The target is a hemerythrin domain-containing protein.

Target sequence: MHALELLKQQHEEVSKLFKKYEKLADHDDEERQELFEQIADRLGAHAKIEELYFYPAMKKDDTEDDLREAVEEHLVVKRLIADLISMDAADEEFDAKMKVLQENVEHHVEEEEKDLFKSARKLLTKEQLEDLGIQMEEEFDTLMEGEPRMDVPEETDRAAPI

Starting minibinder sequence: SFLRVAANRIPVFKVNYKYFYENKGPEAAEEYAEWFLEEFILFIFRHDRYMSRKGLGFFDFLFKR

This is the structural model for those sequences.
Amino acid sequence: MHALELLKQQHEEVSKLFKKYEKLADHDDEERQELFEQIADRLGAHAKIEELYFYPAMKKDDTEDDLREAVEEHLVVKRLIADLISMDAADEEFDAKMKVLQENVEHHVEEEEKDLFKSARKLLTKEQLEDLGIQMEEEFDTLMEGEPRMDVPEETDRAAPI
Amino acid sequence: SFLRVAANRIPVFKVNYKYFYENKGPEAAEEYAEWFLEEFILFIFRHDRYMSRKGLGFFDFLFKR
């Protein structure tokens, strides 16, 4: 699976989890917590493989501004996740913050699939995208073994370098 | 596996450190290196957290009661 197919699949998986969260009954706090943990883990690992592998492979003069915006959007998402980790799913503010998280993630995904994926197809060969996808998927699967959401609060001081 | 992923990161670091050094200067390359090292430390502790849930954590061994 090449890098863009992998990233798009991961975007869709997170979107499905947010949709499942939207459908929960008001009093199902345990399921809210469980879905948040799944979303936060996937977002943490997803952001990491982009910052380590995908965004560096994309660096050119004409993509730099888009990449700087992308890592700043990651920082916003990471800060929201860090706040949510410190909260109780029973708090009224938890659902409001989950909605803000969803909106920020959806905006980021929309911009990335619209602009950065188009740039990636111009800048990278099919072989480069395939090699990158192998590295990114192996990293993602390894990250997911260790509850990567637990590292997110340590990543909120600055955006990834571009 | 952990070892393979760790090894995969080495060429990534080398290429990007060189990019920052050549295109943005040595201070930017040092900032990238600091960021990369911090992330690698988290990678190590994350793996230990995974192993610790299985009773095999390195830090569990060091701090066993």

All structures and binding outcomes described here come from computation rather than experiment.

Trial 1 makes the replacements V5I, R9L and L42F in the starting binder, and the prediction is that they weaken binding. Originally, V5 on the binder's first helix rests against target E138, E139 and T142, while R9 forms a salt bridge with that same E139. On the second helix, L42 lies against target D151, E154 and E155. The variant cannot be placed reliably, so its contacts are unknown and no single replacement can be blamed. The starting sequence remains the working design.

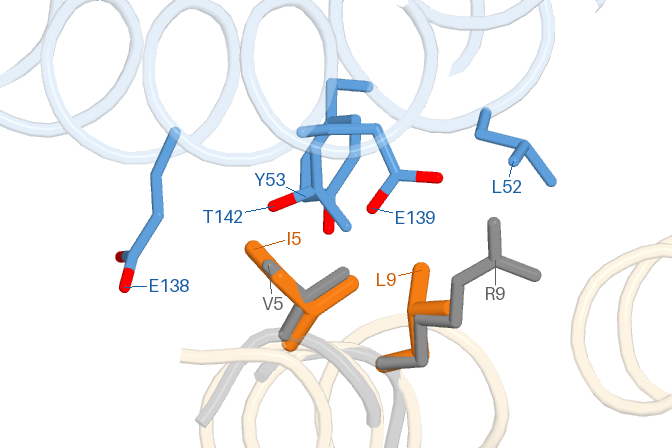
V5I and R9L are shown with old side chains in gray, new ones in orange, and target residues, including E138, E139 and T142, in blue. In every panel, a dashed line is a polar contact in that particular model; the discussion ignores those that don't recur across predictions.

Trial 2 pairs N8L with Y50K. Relative to the working design, they make the predicted interaction weaker. Binder N8 had a hydrogen bond to target E138, which a leucine side chain cannot form, and binder Y50 leaned on target E145. Losing the polar asparagine may matter, but there is no dependable model of the new complex to confirm this. Neither replacement is kept.

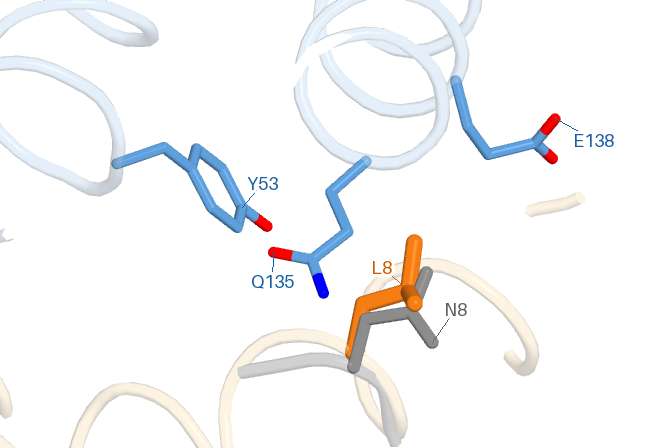
N8L is shown with target Y53, Q135 and E138.

Trial 3 combines V5R, E39I and R49Q. If these are made, the binder is expected to bind far worse. Besides altering V5, they remove the acidic E39 from beside target K48. They also remove R49, which forms a salt bridge with target D151, touches M150 and hydrogen bonds to the backbone of the target's G146 and E147. Lost charge pairing is a plausible cause, though the variant's placement is uncertain. The set is discarded.

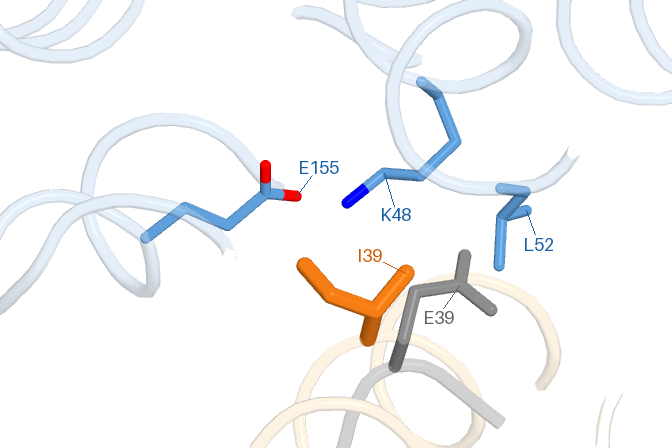
E39I is overlaid on the earlier design's pose, with target K48, L52 and E155.

Trial 4 introduces E38H, F45A and D48E, and the modelled grip on the target tightens. Binder position 38 gives up a salt bridge with target R158, and its new histidine settles against target E154. A largely neutral ring may suit that acidic neighbor better than glutamate does. Binder positions 45 and 48 have no lasting target contact before or after, but could contribute indirectly. All three replacements enter the working design.

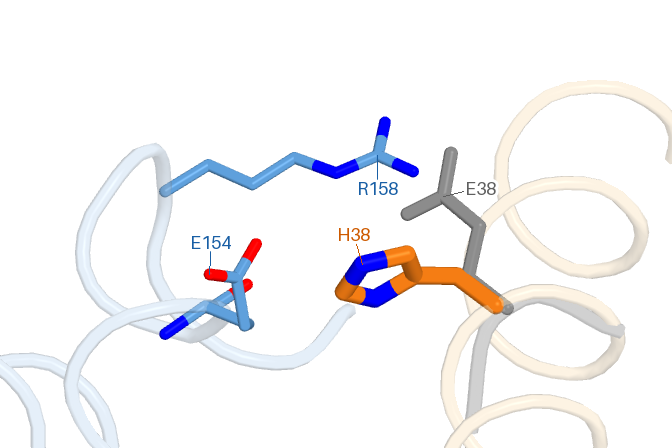
E38H is shown with target E154 and R158.

In trial 5, applying F2I and H38E yields a binder predicted to be looser. Binder position 2 loses a faint contact with target T142, and position 38 leaves target E154 to restore its bridge with R158. Elsewhere, binder F43 and R46 lose touch with target T142 and G146, respectively. This supports a preference for histidine at 38, although F2I may share the blame. H38 stays.

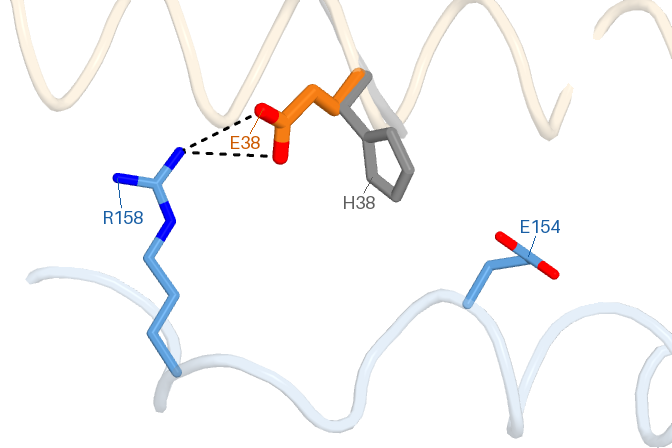
H38E is shown with target E154 and R158.

Trial 6 makes F2V and E39K, and the expectation is that they greatly weaken binding. Binder position 2 grazes target T142 either way. Binder E39 had a salt bridge with target K48, whereas the lysine pairs with target E51 and E155 but approaches the positive K78. Binder R49 also loses its bridge to target D151. The charge reversal is the likelier culprit, and it shows that new salt bridges need not mean improvement. Both replacements are dropped.

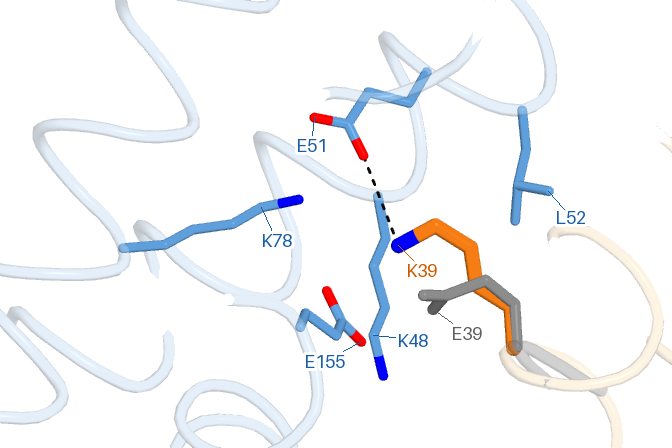
E39K is shown with target K48, E51, L52, K78 and E155.

Trial 7 tests N16F alone. Compared with the working design, it makes the computed interaction much weaker. Binder N16 only brushes target P56 and K59, yet the phenylalanine variant has no trustworthy bound position. The ring may be too bulky here, since a light contact does not imply spare room. N16 is retained.

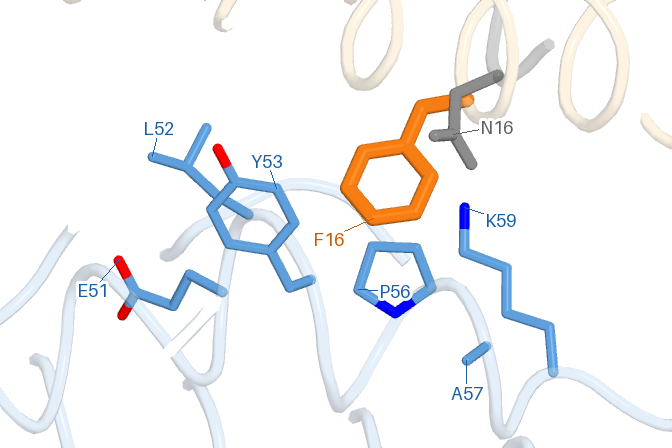
N16F is overlaid on the earlier design's pose, with target residues including Y53, P56 and K59.

Trial 8 turns to R9A. With this replacement, the binder is predicted to bind worse. Alanine gives up the salt bridge to target E139 and makes no stable contact of its own. Nearby, binder N8 loses its hydrogen bond to target E138, and binder V12 parts from target Y53. Position 9 seems to need a side chain long enough to reach the target, and the alanine is rejected.

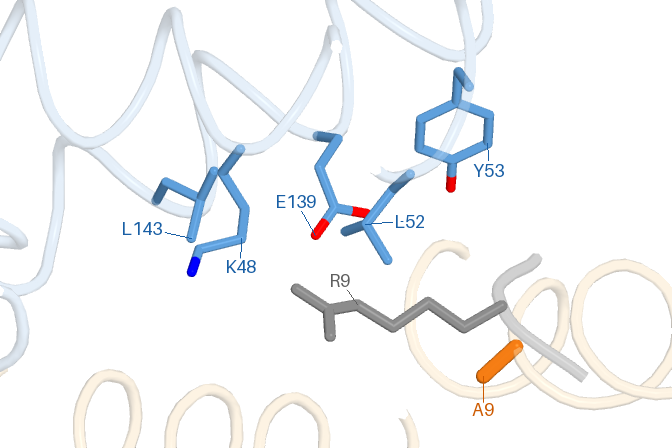
R9A is shown with target residues including L52, Y53 and E139.

Trial 9 joins Y32Q with R53G, and the variant's predicted grip loosens. Binder Q32 sits more firmly against target P161 than the tyrosine did, but G53 cannot replace arginine's salt bridge with target E147. Binder F36 also slips off target L52. The missing bridge and glycine's tendency to destabilize helices could explain the decline, though the two replacements are not tested separately. Neither is carried forward.

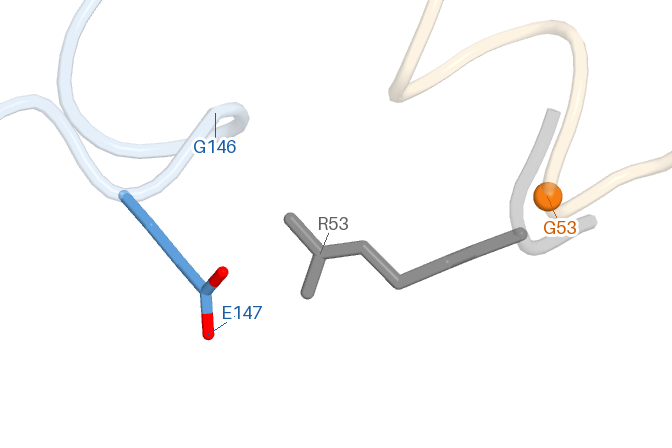
R53G is shown with target G146 and E147.

In trial 10, P11E yields a binder modelled as tighter. Neither residue at this position holds a contact with the target. Elsewhere, binder N8 shifts from target E138 to Y53, while binder F36 loses contact with target L52 and binder R49 its bridge to target D151. These shifts do not explain the gain. Proline interrupts backbone hydrogen bonding, so replacing it may steady the first helix. P11E joins the working design.

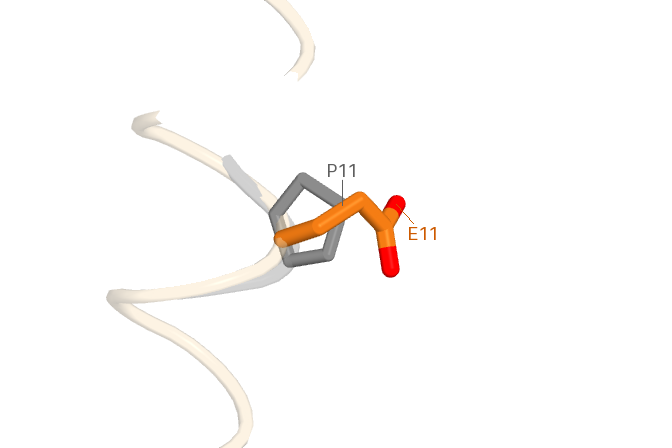
P11E is shown with no target residue near enough to draw.

Trial 11 makes F36K, which is predicted to weaken binding sharply. Binder F36 only skims target L52 at this point, and the lysine contacts it more fully. However, binder E39 and F43 lose their hold on target E155 and T142, respectively, and a few gains elsewhere do not compensate. Pressing a charged side chain against a nonpolar leucine probably carries a cost in lost hydration. F36 remains.

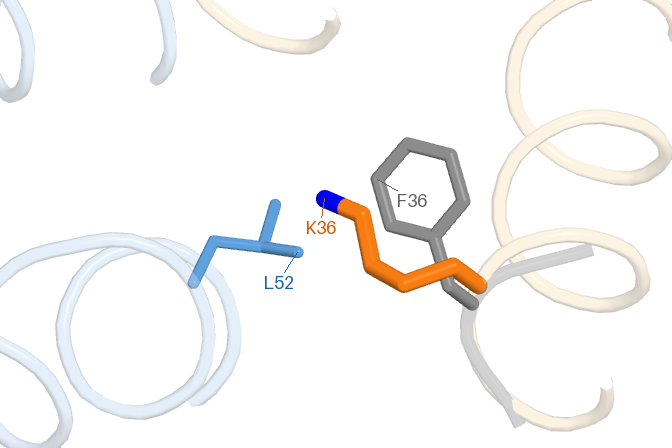
F36K is shown with target L52.

Trial 12 combines F20Y and Y50K. Relative to the working design, the predicted interaction is neither appreciably stronger nor weaker. Binder position 20 keeps its contact with target I162 but loses P161, while K50 stays against target E145 and adds a salt bridge to it. The effects may cancel, or both may be small. That Y50K is tolerated here casts suspicion on N8L in trial 2. The working design is unchanged.

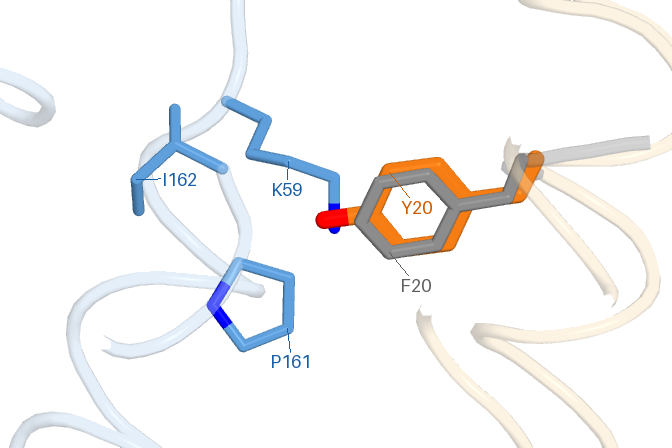
F20Y is shown with target K59, P161 and I162.

Trial 13 brings in V12I, E31I and Y50T. If these are made, the binder is expected to bind about equally well. Binder I12 rests on target Y53 as valine did, and position 31 trades a glancing contact with target R158 for one with P161. The shorter T50 only just reaches target E145 and G146. These binder positions appear tolerant, but none of the replacements is adopted.

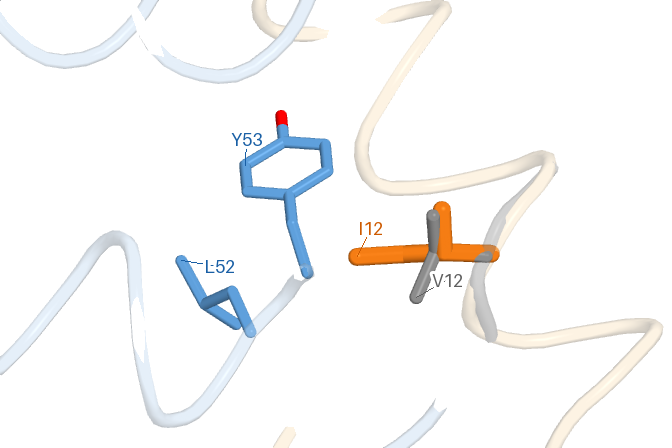
V12I is shown with target L52 and Y53.

Trial 14 tests R9P, Y32W and F36Y, and the computed grip loosens greatly. Beforehand, binder R9 touches target L52 and bridges to E139, binder Y32 lies on target P161, and binder F36 is close to target L52. No reliable complex emerges afterward. Proline probably disrupts the first helix, although the larger ring at 32 or the added hydroxyl at 36 could also hurt. All three are set aside.

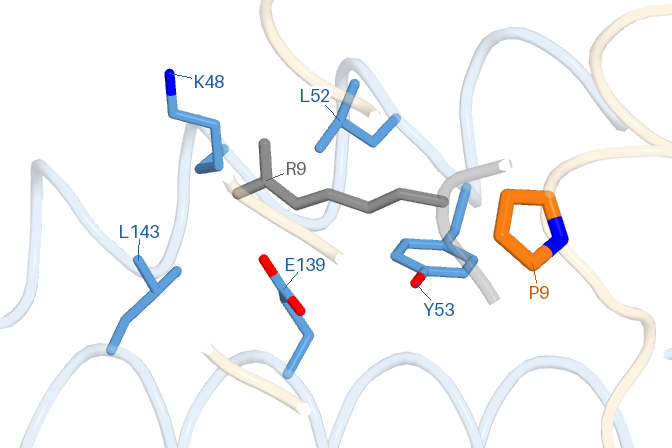
R9P is shown with target residues including L52, Y53 and E139.

In trial 15, applying R9E and R46A yields a binder predicted to be tighter. Binder E9 lies against target L52 and E139, now facing a like charge where arginine had a salt bridge. Binder A46 keeps contact with target G146 but gives up the bridge to D151, so charge pairing does not explain the gain. Meanwhile, binder F36 closes onto target L52, and binder R49 regains hydrogen bonds to the backbone of target G146 and E147. A smaller residue at 46 may let the helix fit this loop better, but the credit belongs to the pair. Both are carried forward.

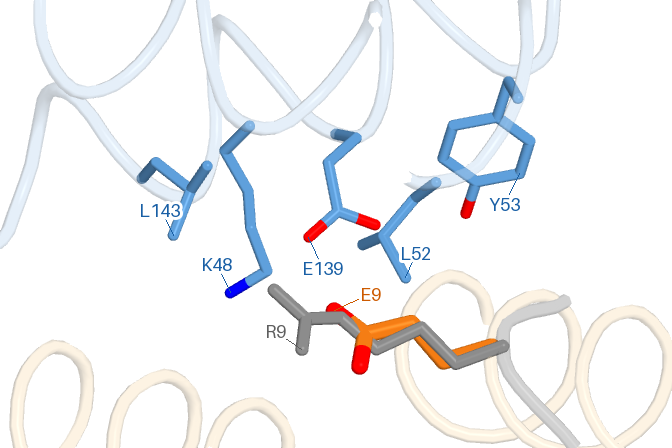
R9E is shown with target residues including K48, L52 and E139.

Trial 16 makes E9F and V12S, and the prediction is that they weaken binding severely. Binder F9 still touches target L52 and E139, without the charge repulsion. Binder S12 hydrogen bonds to the backbone of target L52 instead of resting on Y53, and binder F36 loses its contact with that leucine. Either the loss of nonpolar contact at 12 or crowding by the ring at 9 could be responsible. Neither replacement is kept.

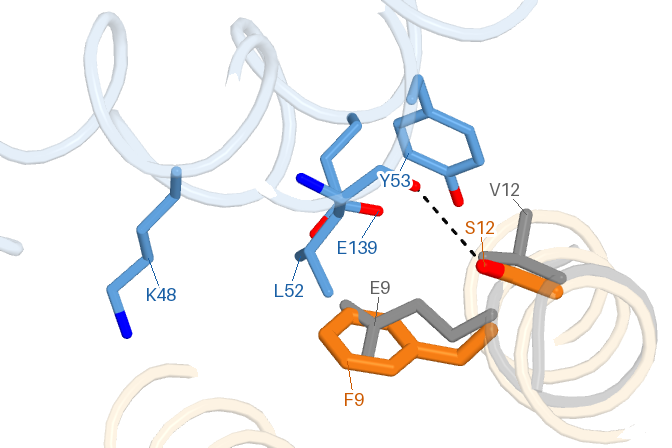
E9F and V12S are shown with target K48, L52, Y53 and E139.

The best design overall comes from trial 15. It carries R9E, P11E, E38H, F45A, R46A and D48E, and is predicted to bind far better than the start, with a confidently modelled interface.

Its sequence is: SFLRVAANEIEVFKVNYKYFYENKGPEAAEEYAEWFLHEFILFIAAHERYMSRKGLGFFDFLFKR

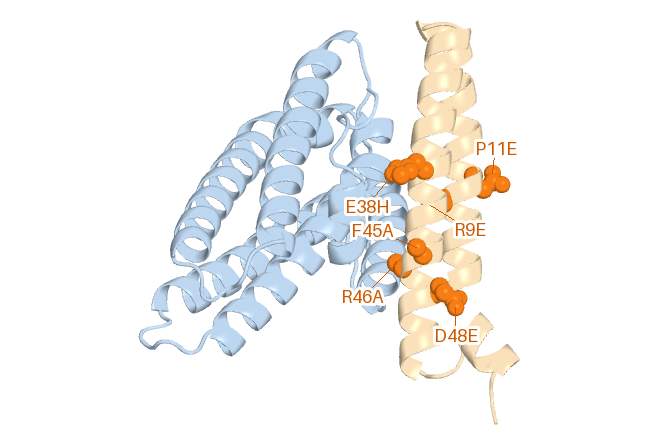
The whole final complex shows the target in pale blue, the binder in pale orange, and side chains that differ from the start as orange spheres.

The predictions favor a binder that covers this target's nonpolar patches with nonpolar side chains. That means valine or isoleucine at 12 against target Y53, aromatic W35 and F36 against target L52, and an aromatic residue at 20 by target P161 and I162. Binder V5, L42 and F43 extend the contact surface.

Around these patches, the favored design pairs binder E39 with target K48, and binder R4, K24, R49 and R53 with target E138, E64, D151 and E147, respectively, though R4 and K24 were never varied. Histidine at binder position 38, a small residue at 46 and a long polar residue at 9 also appear to suit the target, on evidence that comes mostly from combined replacements.

The predictions argue against proline in the binder's first helix, alanine at 9, a bulky ring at 16 and lysine at 36, and less directly against serine at 12, glycine at 53 or loss of the acid at 39. They also favor judging each salt bridge by the fit around it, since designs improve here while giving some up.